Refining a nanobody against a bacterial molybdopterin synthase sulfur carrier subunit

The starting design is a 115-residue nanobody, numbered sequentially along its chain rather than by an antibody scheme. Every structure and change in binding described here is predicted, not measured.

Target: MSIITVKIPTPLRPLTAGQAEVKIEGATVGEVLRKMDSQFKGFGDRVLDDGQTVKRFINVFVNEDNIRDKKELDTELKNGDTISILPSIAGGKLATKRHKIYKKFL

Starting design: QVQLQESGGGLVQAGGSLRLSCAASGSDVSKNVMTWYRQAPGKQREWVATMVSGNHLLYASSVEGRFTLSRDNAKNTVYLQMNSLKPEDTAVYYCNLLQGFAQYWGQGTQVTVSS

A model of the two together, with the target as the first chain:
């Protein structure tokens, strides 16, 4: 049983009742994001395609790691992990040079 | 190009009511997430209420039961009915439209509640 902190980007905070962070229990990224959608209606429509994959304009991180470099929604979580949801800069096709800007802030 | 215009603010005595309007152009209010924020002097902008859809409305605990969201799709306008106003509700109220991850903001309307 893992308690996860989900960090909500500013544009999506209206969907989480203004919260910048939400605590959710879950074993995988997919489980946590689906629970977020269940608890906060409309959340999934902004982050996931049909509840199955992360939208290409969205990056999801577990701590410092992009889940696209792991098992995506099947990425396993440990107690105290943080999920960050961030918009992609250039239409999801970024980033052969990738992520330097927001890694600087993590 | 999306533009938002708030109106309906003003000075009102505690216990009074105001209705704020947010008229949108360039995007349909019925197809997007519409949010009201407020900002009092010297404080951070505070979430007030969100219309996720016509049947899914969210309110901050400080305003629940007193504030009501509605919309008029023909006028492309969202309303915030504010009843039982308190001095603590004094702020500039901002309308926000979320289209995908793009946010659009109005210029704000001042609400002042005197005791």
């Amino acid at each position: 049983m893992s308690i996860i902190t989900v960090k909500i980007p500013t544009p999506l905070r209206p969907l989480t009742a203004g919260q910048a962070e939400v605590k959710i229990e879950g074993a995988t990224v997919g489980e946590v994001l689906r629970k977020m959608d269940s608890q906060f209606k409309g959340f999934g429509d902004r982050v996931l395609d049909d509840g199955q994959t992360v939208k290409r304009f969205i990056n999801v991180f577990v701590n410092e790691d992009n889940i696209r470099d792991k098992k995506e929604l099947d990425t396993e979580l440990k107690n105290g992990d943080t999920i960050s949801i961030l918009p992609s800069i250039a239409g999801g096709k970024l980033a052969t040079k990738r992520h330097k800007i927001y890694k600087k802030f993590l | 190009q999306v533009q938002l215009q708030e109106s309906g603010g003003g000075l009102v005595q505690a216990g009074g009511s105001l209705r704020l309007s947010c008229a949108a152009s360039g995007s349909d209010v019925s197809k997007n997430v519409m949010t009201w924020y407020r900002q009092a002097p010297g404080k951070q902008r505070e979430w007030v209420a969100t219309m996720v859809s016509g049947n899914h409305l969210l309110y901050a605990s400080s305003v629940e039961g007193r504030f009501t969201l509605s919309r008029d799709n023909a006028k492309n306008t969202v309303y915030l009915q504010m009843n039982s106003l308190k001095p603590e509700d004094t702020a500039v109220y901002y309308c926000n439209l979320l289209q995908g991850f793009a946010q659009y903001w109005g210029q704000g309307t001042q609400v002042t509640v005197s005791s």

The nanobody sits against a short helical stretch of the target. Its Leu98 and Gln103 meet target Pro11, Thr35 and Thr50 meet Pro14, and Val33, Val52 and Leu58 surround Leu15. Nanobody Phe101 lies in a largely nonpolar patch nearby, while Trp47 rests on target Ala17 and Gly18.

Design 1. Nanobody Phe101, in CDR3, contacts target Pro11, Leu12, Arg46, Ile58 and Pro87. Would F101E make predicted binding worse or better? Result: Worse. No reliable pose emerges, probably because a charged carboxylate is costly to bury among nonpolar side chains.

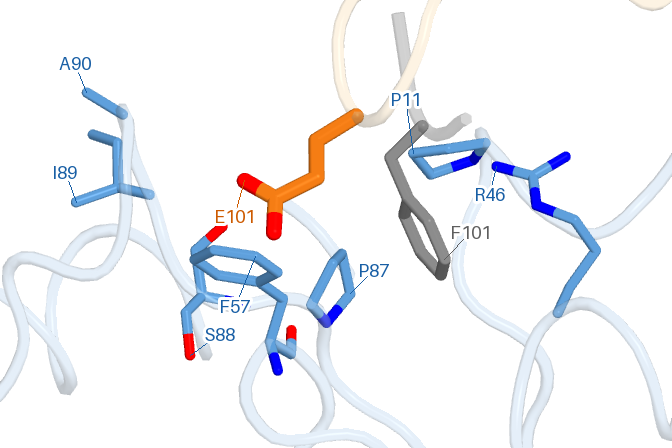
F101E near target Pro11, Arg46, Phe57 and Pro87, with the old side chain gray, the new one orange and the target blue. Only one of the repeated predictions is pictured each time, with dashes for its possible hydrogen bonds; the discussion ignores those that don't recur across predictions.

Design 2. Nanobody Ser53, in CDR2, makes no steady target contact. Where does S53D belong: predicted stronger binder, weaker binder or no change? Result: Stronger binder, and it is carried forward. Asp53 has no steady contact either, though its neighbor Val52 now reaches target Lys41. The contacts do not clearly explain the gain.

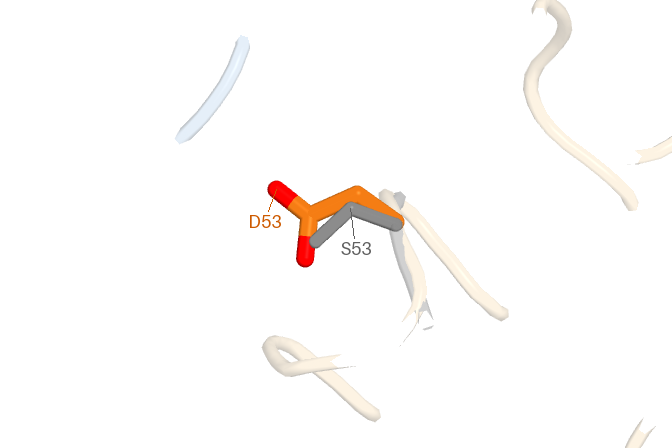
S53D, with no target residue close enough to draw.

Design 3. Nanobody Gly100, in CDR3, now only grazes target Arg46. Does G100N weaken or strengthen the modelled grip? Result: It weakens it. Asn100 meets target Phe57, but Val52 loses Lys41. The loop may need glycine's small size or flexibility here.

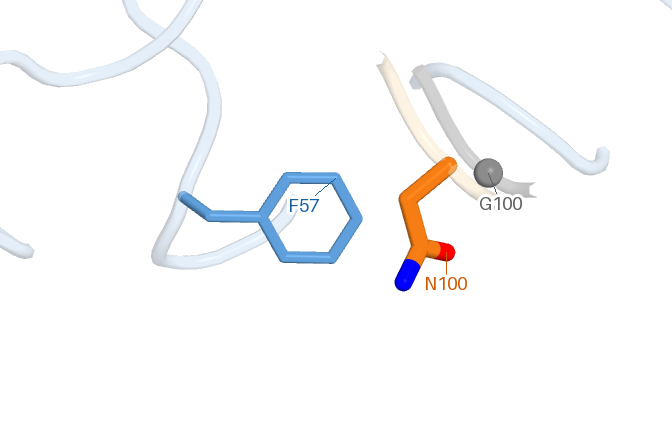
G100N beside target Phe57.

Design 4. Nanobody Leu58, in CDR2, rests against target Leu15. Is the L58F variant expected to bind less or more avidly than the best design so far? Result: Less avidly. Phe58 hardly reaches Leu15, although Thr50 regains a hydrogen bond to the target Pro14 backbone. A flat ring seems to fit here less well than branched leucine.

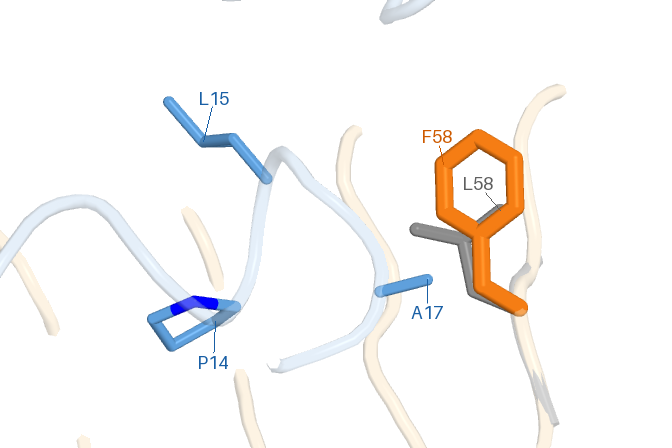
L58F near target Pro14, Leu15 and Ala17.

Design 5. Nanobody Val52 touches target Leu15 and Lys41, Ala102 has no steady contact, and Gln103 touches Pro11. Is V52I+A102D+Q103M bad news for predicted binding? Result: Yes, it is. Ile52 keeps both contacts, Met103 adds target Thr10, Thr50 bonds to the Pro14 backbone, and Asp102 finds no partner. These contacts do not explain the loss, and no single substitution can be blamed.

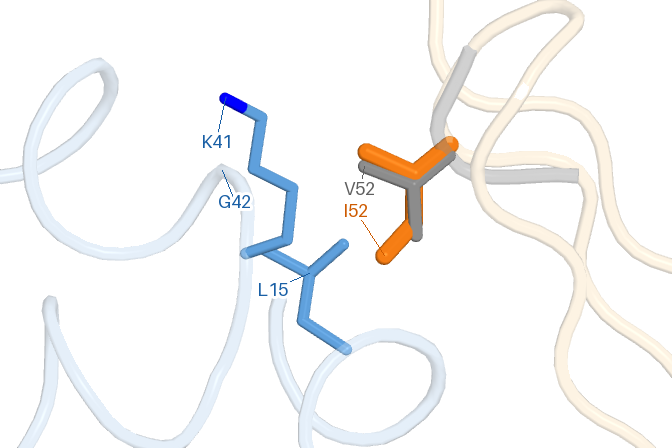
V52I near target Leu15, Lys41 and Gly42.

Design 6. In CDR1, nanobody Val33 contacts target Leu15 and Thr35 contacts Pro14. Is V33I+T35A predicted to at least match the best design so far? Result: No, it falls far short, with no dependable pose. Isoleucine may crowd Leu15, or alanine may leave a gap over Pro14.

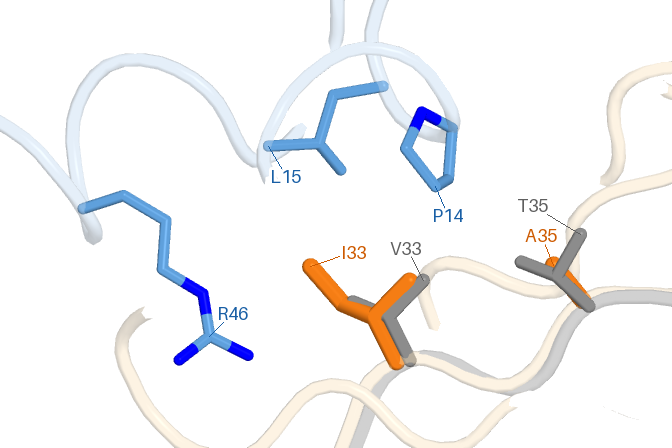
V33I+T35A near target Pro14, Leu15 and Arg46.

Design 7. Nanobody Val52 lies against target Leu15 and Lys41, while Leu98 and Gln103 lie against Pro11. Would V52E+L98W+Q103I make computed binding worse or better? Result: Far worse. The binder cannot be placed with confidence. A charge beside Leu15 and a bulky ring beside Pro11 are both plausible causes.

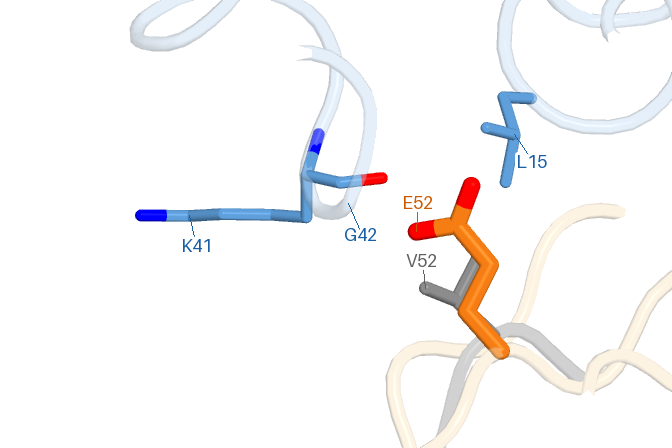
V52E, laid onto the earlier design's pose, near target Leu15, Lys41 and Gly42.

Design 8. Nanobody Gly100 still just brushes target Arg46. Which bin takes G100W: predicted stronger binder, weaker binder or no change? Result: Much weaker binder. No convincing pose remains, which suggests that this loop position cannot accommodate so large a side chain.

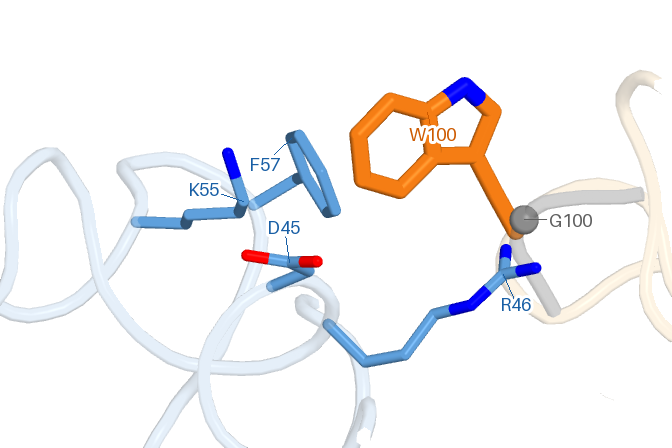
G100W near target Asp45, Arg46, Lys55 and Phe57.

Design 9. Nanobody His56, in CDR2, leans on target Lys41. Does H56P loosen or tighten the predicted grip? Result: It loosens it greatly, and the pose becomes uncertain. Proline removes the imidazole and constrains the backbone, so it may distort CDR2 as well as cost a contact.

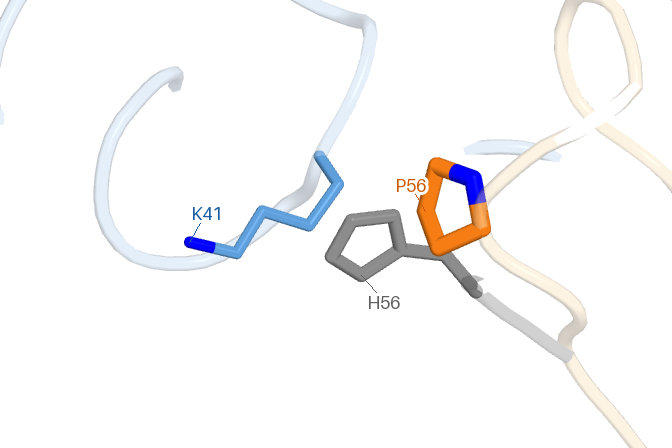
H56P beside target Lys41.

Design 10. Nanobody Thr35 and Thr50 both contact target Pro14. Should we expect T35N+T50S to bind less or more avidly than the best design so far? Result: More avidly, and both substitutions carry forward. Asn35 keeps the Pro14 contact, Ser50 only skims it, and Val52 loses Lys41. Asp53 now forms a salt bridge with target Arg46, despite the like charge of Asp45 nearby. A small shift allowing that bridge may explain the gain.

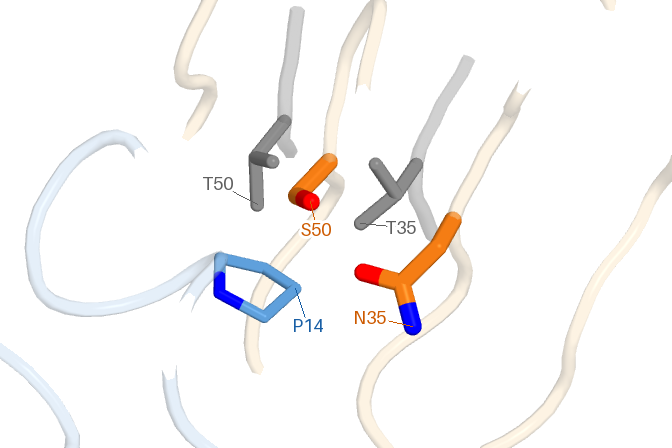
T35N+T50S around target Pro14.

Design 11. Nanobody Gln103, in CDR3, touches target Pro11. Is Q103M alone bad news for modelled binding? Result: No, it is about neutral, and glutamine stays. Met103 makes the same contact, so Pro11 apparently accepts either long, flexible side chain.

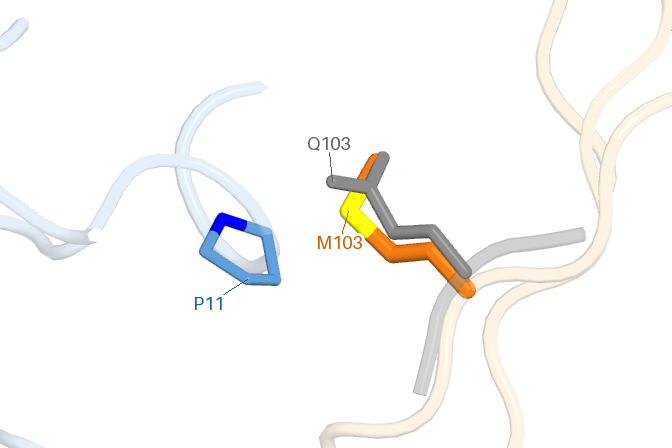
Q103M beside target Pro11.

Design 12. Nanobody Gly100 sits at the fringe of target Arg46, and Gln103 meets Pro11. Does G100D+Q103M equal the best design so far in predicted binding? Result: No, it falls short. Asp100 meets target Phe57 and forms no salt bridge with Arg46, while Met103 stays on Pro11. Since Q103M alone is about neutral, losing glycine is the likely cause.

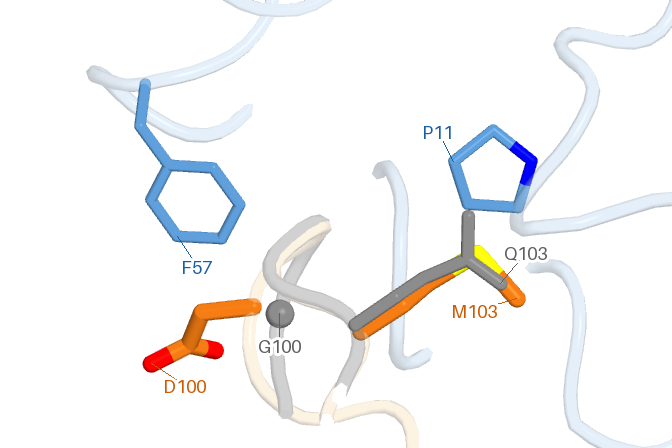
G100D+Q103M near target Pro11 and Phe57.

Design 13. Nanobody Asn35 rests on target Pro14. Would the reversion N35T make predicted binding worse or better? Result: Better, and it is kept. Thr35 holds the contact, while Ser50 settles against Pro14 and hydrogen-bonds to its backbone. Threonine's methyl group may suit the proline ring better than an amide does. Only T50S now separates this design from design 2, so the serine earns credit for that improvement.

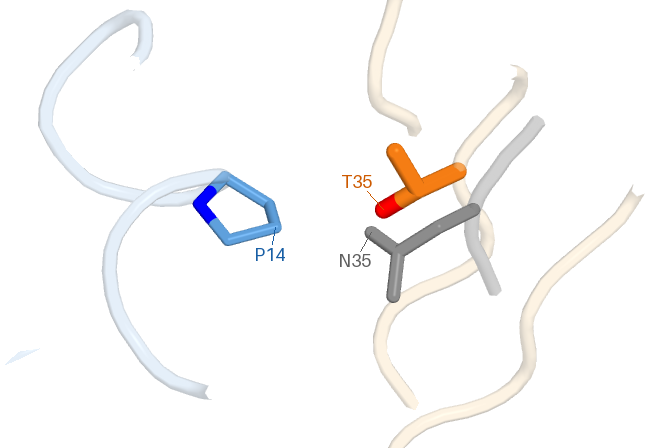
N35T beside target Pro14.

Design 14. Nanobody Val52 contacts target Leu15, Gln103 contacts Pro11, and Phe101 now contacts Pro9, Pro11, Leu12, Ile58 and Pro87. Where does V52I+F101M+Q103M belong: predicted stronger binder, weaker binder or no change? Result: Stronger binder, and all three carry forward. Ile52 and Met103 keep their predecessors' partners, while Met101 trades Pro9 for Phe57. Flexible methionine may mold to the patch better, or isoleucine may cover Leu15 more fully, but neither is tested alone.

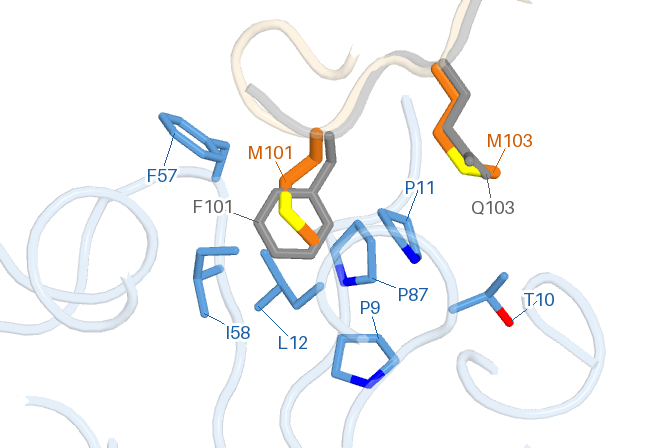
F101M+Q103M near target Pro11, Leu12, Phe57, Ile58 and Pro87.

Design 15. Nanobody Leu98 touches target Pro11, and Met101 spans Pro11, Leu12, Phe57, Ile58 and Pro87. Does L98V+M101I weaken or strengthen the computed grip? Result: It weakens it. Val98 keeps Pro11, but Ile101 retains only Pro87. Ser50 also loses its hold on Pro14, and Val33 slides from Leu15 to Pro14. These shorter side chains, branched close to the backbone, probably lack the reach to fill the site.

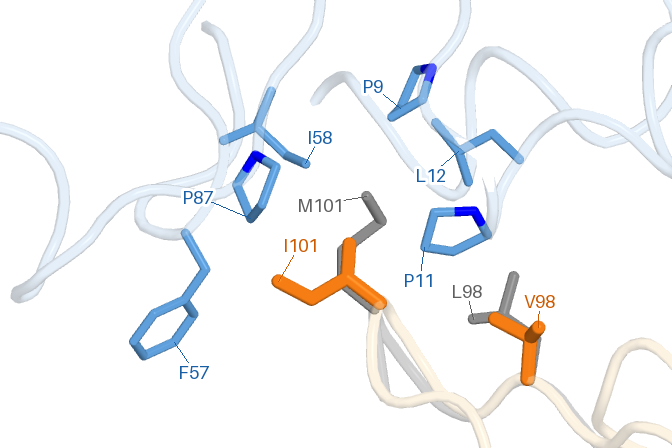
L98V+M101I near target Pro11, Leu12, Phe57, Ile58 and Pro87.

Design 16. Nanobody Ile52 lies on target Leu15, and Leu98 on Pro11. Is I52T+L98I predicted to bind less or more avidly than the best design so far? Result: Far less avidly. Yet Thr52 keeps Leu15, and Ile98 keeps Pro11 while adding Pro14 and a backbone hydrogen bond to target Arg46. The contacts do not account for the drop, though a hydroxyl against Leu15 or altered branching at position 98 could contribute.

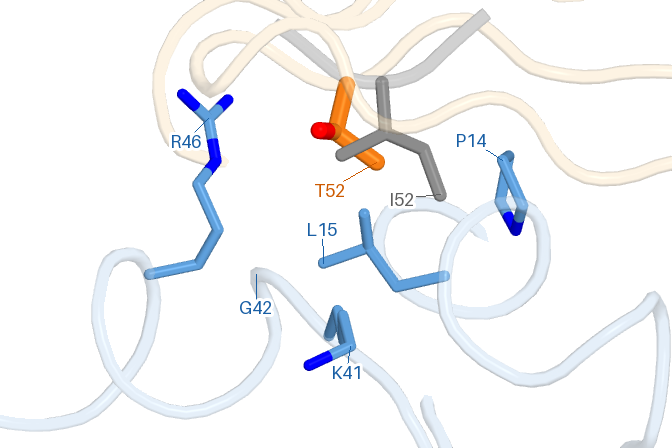
I52T near target Pro14, Leu15, Lys41 and Arg46.

The best overall is design 14, which carries T50S+V52I+S53D+F101M+Q103M. It is predicted to bind far better than the starting design, with a confidently modelled interface.

Final design: QVQLQESGGGLVQAGGSLRLSCAASGSDVSKNVMTWYRQAPGKQREWVASMIDGNHLLYASSVEGRFTLSRDNAKNTVYLQMNSLKPEDTAVYYCNLLQGMAMYWGQGTQVTVSS

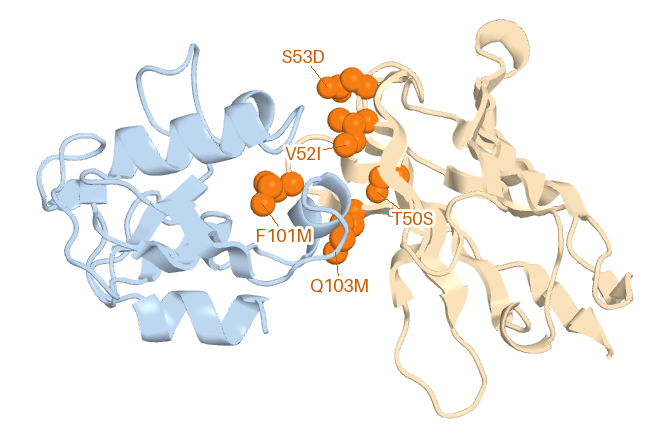
The final complex, with the target pale blue, the binder pale orange and side chains that differ from the start as orange spheres.

The predictions favor close, mostly nonpolar packing around target Pro11, Pro14 and Leu15. On the nanobody, that means aliphatic side chains at 33, 52 and 58 around Leu15, and Thr35 with a small, hydrogen-bonding Ser50 at Pro14. Pro11 takes Leu98 and either glutamine or methionine at 103. Position 101 calls for a hydrophobic side chain long enough to reach target Leu12, Ile58 and Pro87, such as methionine or phenylalanine. At the polar edge, the favored design pairs Asp53 with target Arg46 and keeps His56 against Lys41.

The predictions disfavor a charge at 101, a ring at 58, proline at 56 and each tested replacement of Gly100. Designs that make position 52 polar, replace Leu98 or change Val33 also fare worse, though always with other substitutions alongside.